A glycine, with no side chain to shield its backbone, sits among the acidic, basic and hydrophobic residues of a mostly helical site on the bacterial regulatory protein ArsR. The binder designed against this site is an antibody Fv.

Target sequence: MARQLVHPDLRNVSIAQVLSALGDPARLRIMTVLGDGEEHPRGDFDIGVGPSTLSHHMKTLREAGLTQHRLEGTRCFVSLRKDAMRRFPELLESVLEAFTAEVSGVLRTTPR

Starting Fv: VH: QVQLQESGPGLVKPSETLSLTCTVSGFFVSLFPGHWVRQAPGKGLEWLGVINRKGKTRYNTPFTSRLTISVDTSKNQFSLKLSSVTAADTAVYYCARSILLYFDHWGQGTLVTVSS VL: EIVLTQSPDFQSVTPKEKVTITCRASQSVEYDLHWYQQKPDQSPKLLIKHADLLQSGIPSRFSGSGSGTDFTLTINSLEAEDAATYYCQQSDSTQWTFGQGTKLEIK

In silico complex, binder last:
């Protein structure tokens, strides 16, 4: 109960910090999951990395002001920060569209 | 190029189950929430429900007992089943996807008539 | 459930006029309010997202404003092709809802 995750004040988050946080394929996959705008438990992020690597990616996104993390006992629930969606909406849309097009274009040719 | 297309029977008898499929292309159905929205003739849009990336569903409250939304990732499809239909369920049914809490792409819609 | 009430239900308008459509939410939806245009026998088309953000490819004569419970869609110089029904939609709650619609006709 005493442990809380630190979320930055968005007034102190620069576009460069946001772009740096999004410049990784694993974090882009996480953002794709969060693009539904819902809260997700840690298990929803099966992105092919181990638990400690996932924790590092989650921390990077949280510290860039992109994600909200809520602790409930031993569980962590992650969502897009609503005020981040308001502040960087075109960036987030463009990134999600570009990444999913890239992934869909590659995967579209594998199963007929 | 993102596309969604509804398919299924255009005529359903009362008390039976309305069944529709949305076939998507230009994206994998597992990457974006898929929604069903309907519009009775001359009426407004009514949100029915959603299936998210992990297969979790949420339904509009009046439909909770009758509505099932499912996904088939191998066919890149998601589907609607609405049981115990009446004439009030006559509508154009749309599938749509959402991104960042709004609908960015819609299917063309398919009219389903509930009639004896 | 969050109810969205649009005004007016119907408006007959002249080209080049400024048109204002309102959407009132029964409780705050913050900025999670979006506007769609639907022409007869067509699917809805996104115009405005997150209250005031113009969708790519939508003419700049369309704009949105508001937050919380009161929202406005404005068409600053109406074109004939803007005759359609307009819907607001909220996504702040787990139960997404649409307004009842506003039909615009050309005089």
């Amino acid at each position: 109960m005493a442990r809380q995750l630190v979320h930055p004040d968005l007034r102190n988050v620069s576009i460069a910090q946001v772009l740096s946080a999004l410049g990784d394929p694993a974090r882009l996959r996480i953002m794709t999951v969060l693009g539904d705008g819902e809260e997700h438990p840690r298990g929803d992020f099966d992105i092919g990395v181990g638990p400690s690597t996932l924790s590092h990616h989650m921390k990077t996104l949280r510290e860039a002001g992109l994600t909200q993390h809520r602790l409930e006992g031993t569980r962590c629930f992650v969502s897009l920060r609503k005020d981040a969606m308001r502040r960087f909406p075109e960036l987030l849309e463009s990134v999600l569209e570009a990444f999913t097009a890239e992934v869909s274009g590659v995967l579209r040719t594998t199963p007929r | 190029q993102v596309q969604l297309q509804e398919s299924g029977p255009g005529l359903v008898k009362p008390s039976e189950t309305l069944s529709l499929t949305c076939t998507v292309s230009g994206f994998f159905v597992s990457l974006f929430p898929g929604h069903w929205v309907r519009q009775a003739p001359g009426k407004g849009l009514e949100w029915l429900g959603v299936i998210n990336r992990k297969g979790k569903t949420r339904y509009n409250t009046p439909f909770t007992s009758r509505l099932t939304i499912s996904v088939d990732t191998s066919k890149n499809q998601f589907s609607l089943k609405l049981s115990s239909v009446t004439a009030a369920d006559t509508a154009v049914y749309y599938c749509a996807r959402s991104i960042l809490l709004y609908f960015d792409h819609w299917g063309q819609g398919t009219l389903v008539t509930v009639s004896s | 459930e969050i109810v969205l009430t649009q005004s007016p239900d119907f408006q007959s308008v002249t080209p080049k006029e400024k048109v204002t459509i309102t959407c009132r939410a029964s409780q705050s939806v913050e900025y999670d309010l979006h506007w769609y245009q639907q022409k007869p026998d067509q699917s809805p088309k996104l115009l405005i997202k997150h209250a005031d953000l113009l969708q790519s490819g939508i003419p700049s004569r369309f704009s949105g404003s508001g937050s919380g419970t009161d929202f406005t869609l404005t068409i600053n110089s109406l074109e004939a092709e803007d005759a359609a029904t307009y819907y607001c939609q909220q996504s702040d709650s787990t139960q997404w809802t649409f307004g009842q619609g506003t039909k615009l006709e050309i005089k």

All structures and binding changes here are a computer model's predictions, and none is measured. Heavy and light chain residues carry the prefixes H: and L:, and target residues carry none. Numbering is sequential along each chain. Each candidate is built from the best design so far, the incumbent, and compared with it.

## Candidate 1: H:F28S

Q: What happens when H:F28S swaps a CDR-H1 phenylalanine for serine?

A: Predicted binding stays about the same, and the starting design remains the incumbent. The phenylalanine ring rests against target S104, whereas serine makes no lasting contact. The ring therefore seems to contribute little.

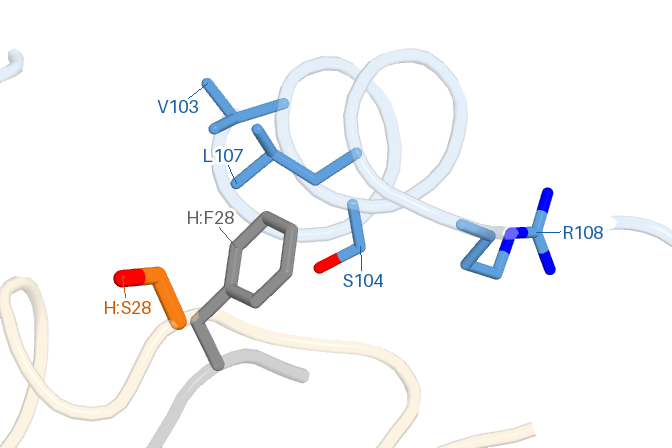
H:F28S near target S104 and L107, with the old side chain in gray, the new one in orange and target residues in blue. Dashes in these pictures mark polar contacts in a single prediction; the text goes by what most predictions agree on, which may be fewer bonds.

## Candidate 2: L:Y31F

Q: Does removing a CDR-L1 hydroxyl with L:Y31F matter?

A: The predicted effect is neutral, so the mutation is not kept. Both rings lie against target R86, a contact that evidently does not need the hydroxyl.

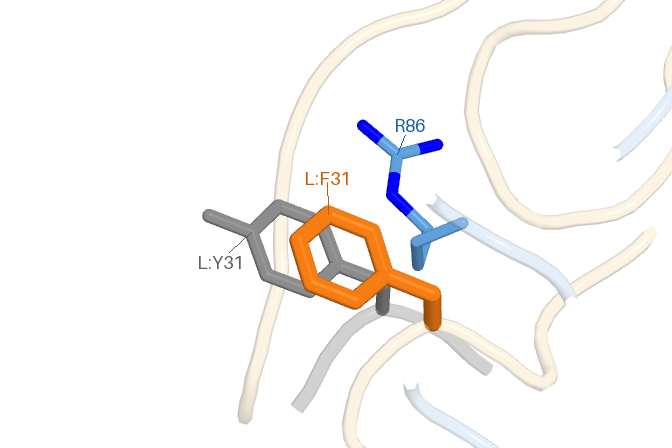
L:Y31F beside target R86.

## Candidate 3: H:L100E

Q: How does the design fare when H:L100E puts a glutamate in CDR-H3?

A: It is predicted to bind far more weakly, and the incumbent stands. The leucine sits against target M85, L92 and E93 while its backbone hydrogen-bonds to the backbone of G35. With glutamate, the Fv cannot be placed reliably on the target, so its new contacts are unknown. A likely cause is the cost of pushing a charge into a largely hydrophobic patch, next to the like charge of E93.

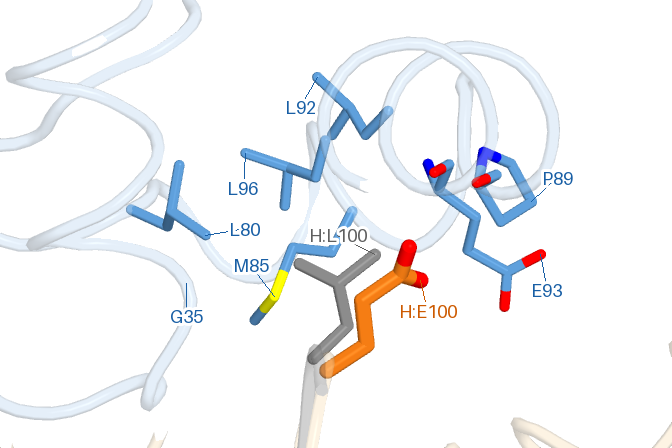
H:L100E laid onto the incumbent's pose, among target G35, M85, L92 and E93.

## Candidate 4: L:E30D

Q: What does shortening a CDR-L1 acid with L:E30D do?

A: It leaves predicted binding essentially unchanged and is not carried forward. Glutamate only grazes target K82, while aspartate forms a salt bridge with it. A new ion pair need not be a net gain, perhaps because both charges give up contact with water to form it.

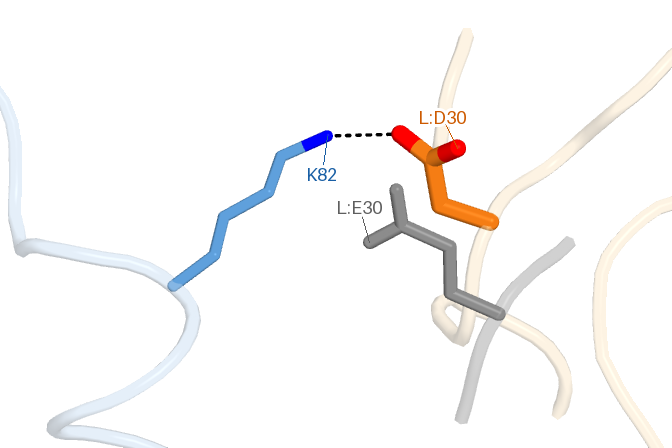
L:E30D beside target K82.

## Candidate 5: H:R97P

Q: What follows from H:R97P, a proline at the base of CDR-H3?

A: The predicted effect is negative, so arginine stays. It forms a salt bridge with target E97, whereas proline has no stable contact with the target. Elsewhere, H:F27 comes to rest on T100 and H:H105 hydrogen-bonds to E97, without making up the difference. The lost charge pair is a plausible cause, though proline may also alter the loop's backbone.

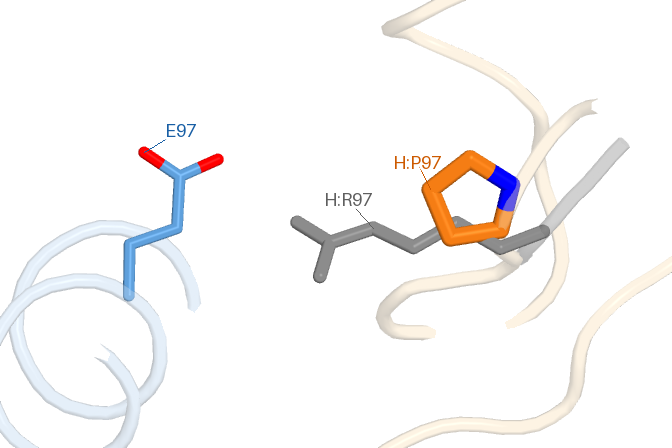
H:R97P beside target E97.

## Candidate 6: H:K54R

Q: Does H:K54R, one base for another in CDR-H2, make a difference?

A: No clear difference is predicted, and the incumbent holds. Lysine touches target D44 and hydrogen-bonds to its backbone. Arginine instead bonds to the backbone of G43 and forms a salt bridge with D44, while H:L100 loses contact with target L92. These changes appear to balance out.

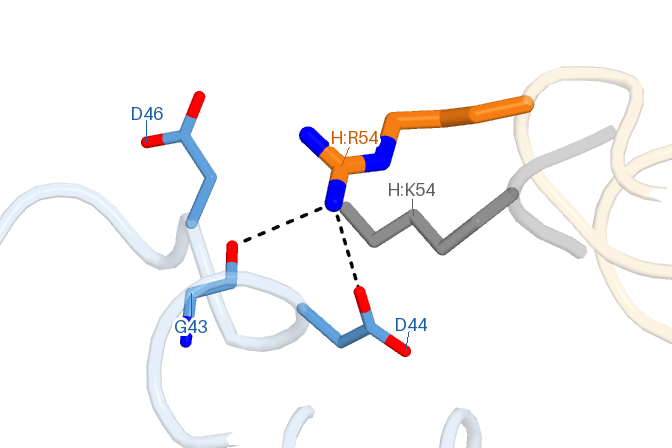
H:K54R near target G43, D44 and D46.

## Candidate 7: H:Y102A

Q: What if H:Y102A trims a CDR-H3 tyrosine to alanine?

A: The candidate is predicted to bind about as tightly as the incumbent, which keeps its place. The tyrosine's hydrogen bond to target E93 disappears, alanine offers no replacement, and H:L100 loses contact with M85. The contacts do not explain why these losses are tolerated.

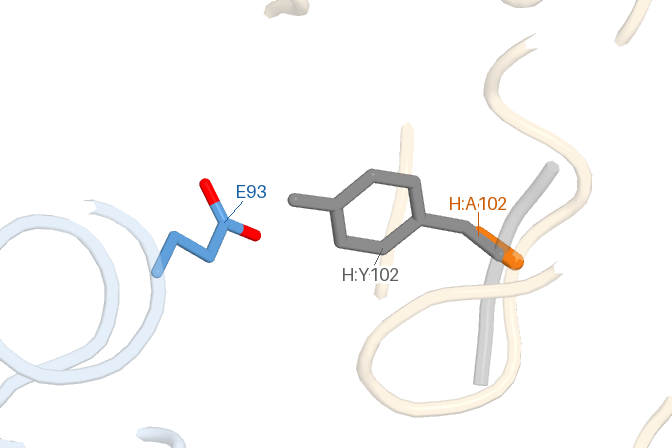
H:Y102A beside target E93.

## Candidate 8: L:D92E

Q: How does lengthening a CDR-L3 acid with L:D92E turn out?

A: The prediction is a tie, so aspartate remains. Either acid forms a salt bridge with target K82, whose flexible side chain can probably accommodate both lengths.

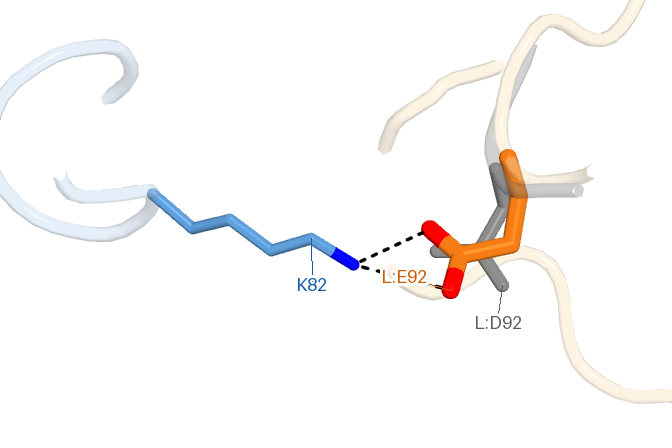
L:D92E beside target K82.

## Candidate 9: H:F32N

Q: What comes of H:F32N, a small amide in place of a CDR-H1 ring?

A: Predicted binding hardly moves, and the mutation is set aside. Phenylalanine leans on target T100, which asparagine only brushes. H:L31 also loses T100, but H:F28 picks up V103 and L:H50 picks up M85. The contacts seem to redistribute at little net cost.

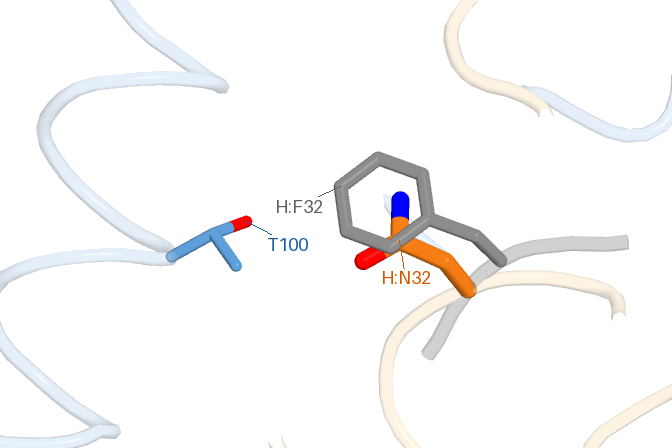
H:F32N beside target T100.

## Candidate 10: L:D52E

Q: Does the longer acid of L:D52E matter in CDR-L2?

A: The predicted effect is neutral, leaving the incumbent in place. Aspartate forms a salt bridge with target R86, while glutamate finds no steady partner. This suggests that the bridge adds little overall.

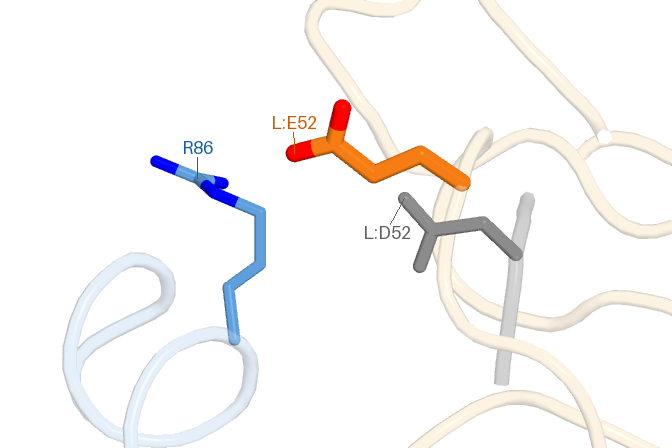
L:D52E beside target R86.

## Candidate 11: H:R58W

Q: What happens when H:R58W exchanges a CDR-H2 arginine for tryptophan?

A: This candidate is predicted to bind more weakly and is dropped. Arginine forms a salt bridge with E38, in a target loop. Tryptophan lies against that glutamate but cannot balance its charge. New contacts from L:H50 to M85 and from L:T94 to E38 do not compensate, suggesting that E38 is better served by a positive partner than by extra packing.

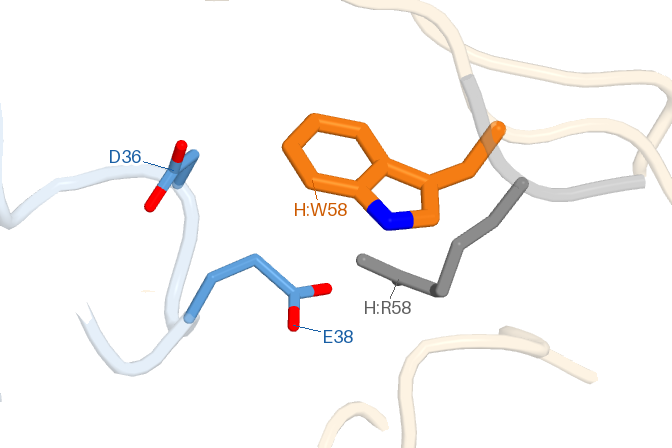
H:R58W near target D36 and E38.

## Candidate 12: L:Y31W

Q: What does a larger CDR-L1 ring, from L:Y31W, do?

A: Predicted binding is level with the incumbent's, so tyrosine stays. Tryptophan rests on target R86 as tyrosine does, and H:F28 gains a contact with V103. Tyrosine, phenylalanine and tryptophan fare alike here, probably because each offers the arginine a flat face.

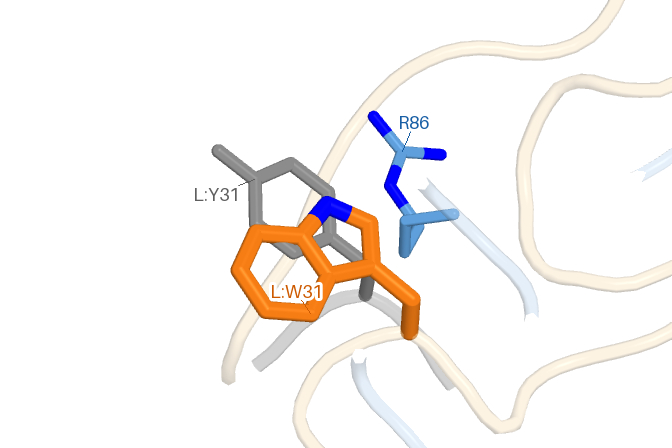
L:Y31W beside target R86.

## Candidate 13: H:K54H

Q: How does CDR-H2 respond to the histidine of H:K54H?

A: No appreciable change in binding is predicted, and lysine is retained. Histidine preserves both the packing against target D44 and the hydrogen bond to its backbone. Since histidine is usually uncharged, a full positive charge seems unnecessary here.

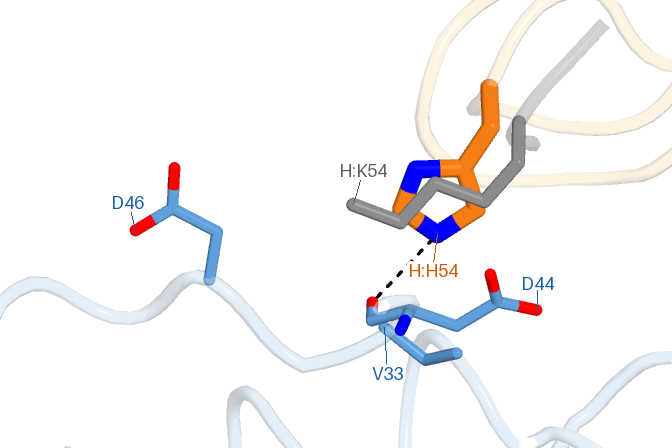
H:K54H near target V33, D44 and D46.

## Candidate 14: H:L100M

Q: What if H:L100M replaces a branched CDR-H3 side chain with methionine?

A: The predicted effect is positive, and this candidate becomes the incumbent. Methionine keeps the backbone hydrogen bond to target G35 and the contacts with M85, L92 and E93, and it also reaches L80 and L96. Its longer, flexible chain probably fills the hydrophobic patch more fully than leucine does. A preference for nonpolar packing also fits the large predicted loss with glutamate.

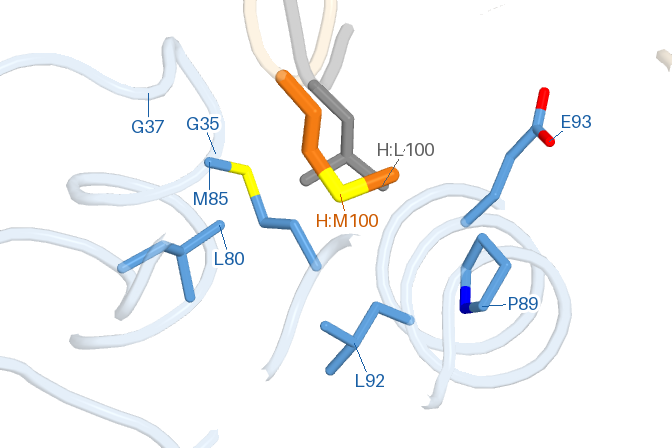
H:L100M among target G35, L80, M85, L92 and E93.

## Candidate 15: H:L101K

Q: What does H:L101K, a lysine at the next CDR-H3 position, do?

A: The Fv is predicted to bind more tightly, so H:L101K joins H:L100M in the incumbent. Leucine touches only target G37. Lysine keeps that contact, extends along E38 and forms a salt bridge with it. It seems to suit this loop because its hydrocarbon stem can pack while its charged tip meets the acid.

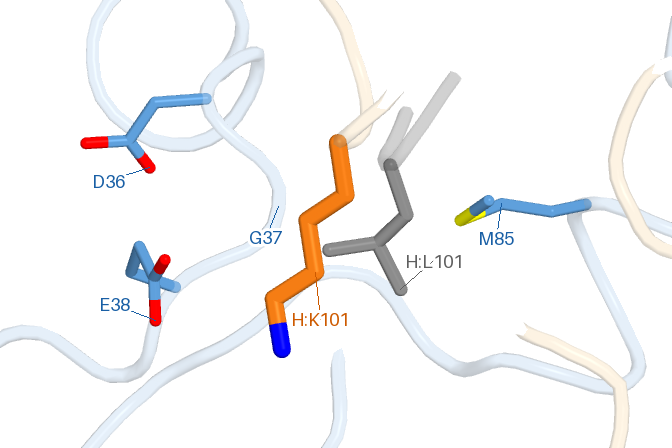
H:L101K near target D36, G37 and E38.

## Candidate 16: H:F28S

Q: How does H:F28S in CDR-H1 fare alongside H:M100 and H:K101?

A: Its predicted effect is again neutral, and it is not adopted. In this incumbent, H:F28 lies against target S104 and L107 and makes a backbone hydrogen bond with S104. Serine scarcely reaches S104, so even these fuller contacts appear dispensable.

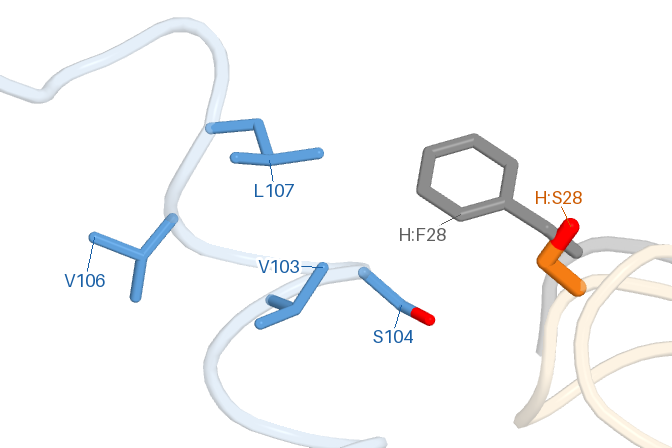
H:F28S near target V103, S104, V106 and L107.

## Candidate 17: H:D104N

Q: What follows when H:D104N turns a CDR-H3 acid into its amide?

A: The candidate is predicted to bind more tightly and takes over as incumbent. Aspartate holds a negative charge close to target E97, whereas the similarly sized asparagine hydrogen-bonds to it. Elsewhere, H:I99 and H:Y102 settle against E93 and the framework residue L:K49 gains a salt bridge with E90, while L:D32 loses its bridge to K82. Replacing repulsion with a hydrogen bond is the simplest explanation, though these other shifts may contribute.

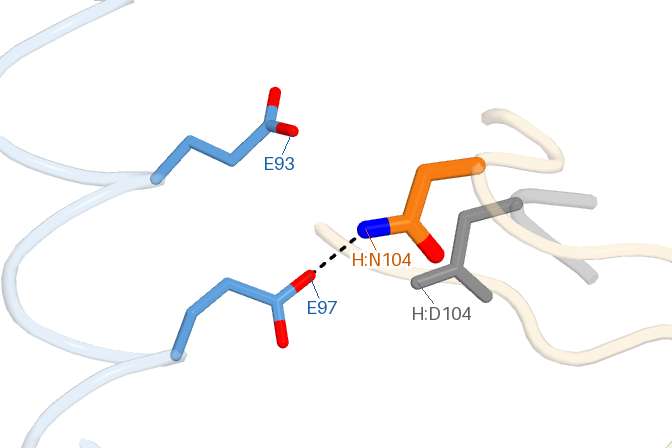
H:D104N near target E93 and E97.

## The resulting design

The best design of the series carries H:L100M, H:L101K and H:D104N. It is predicted to bind far more tightly than the starting Fv, and its interface is modelled with confidence.

Final Fv: VH: QVQLQESGPGLVKPSETLSLTCTVSGFFVSLFPGHWVRQAPGKGLEWLGVINRKGKTRYNTPFTSRLTISVDTSKNQFSLKLSSVTAADTAVYYCARSIMKYFNHWGQGTLVTVSS VL: EIVLTQSPDFQSVTPKEKVTITCRASQSVEYDLHWYQQKPDQSPKLLIKHADLLQSGIPSRFSGSGSGTDFTLTINSLEAEDAATYYCQQSDSTQWTFGQGTKLEIK

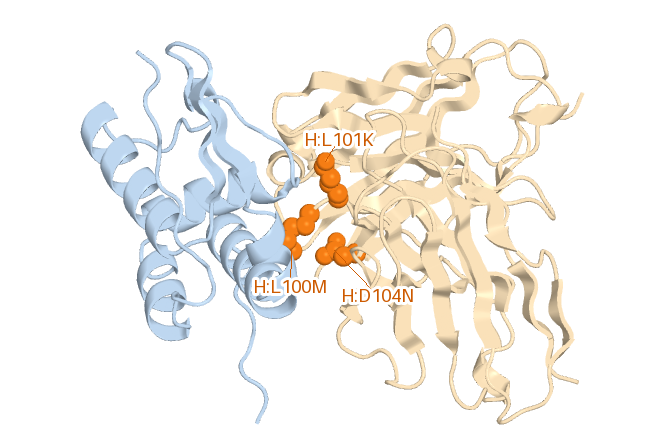
The whole final complex, with the target in pale blue, the binder in pale orange and the side chains that differ from the start as orange spheres.

## What this target wants

The predictions favor an interface centered on CDR-H3. At H:100 they favor a flexible hydrophobic side chain against target L80, M85 and L92, with the backbone bonded to G35. Methionine ranks above leucine there, and glutamate far below both.

Around that patch, the predictions favor complementary partners for the target's acids: lysine at H:101 for E38, and arginine at H:97 with a neutral asparagine at H:104 for E97. Arginine is also preferred to tryptophan at H:58, although that comparison precedes H:L101K, and in the final model H:K101 holds the bridge to E38.

Other positions look more permissive. Any of the tested aromatics serves at L:31, either acid at L:30, L:52 and L:92, and lysine, arginine or histidine at H:54. The rings at H:28, H:32 and H:102 can each be removed singly with little predicted effect, so a visible contact is not always an important one.

The choices to avoid, according to the predictions, are an acid in the hydrophobic patch, an acid beside target E97, proline at H:97, and trading the charge at H:58 for aromatic bulk.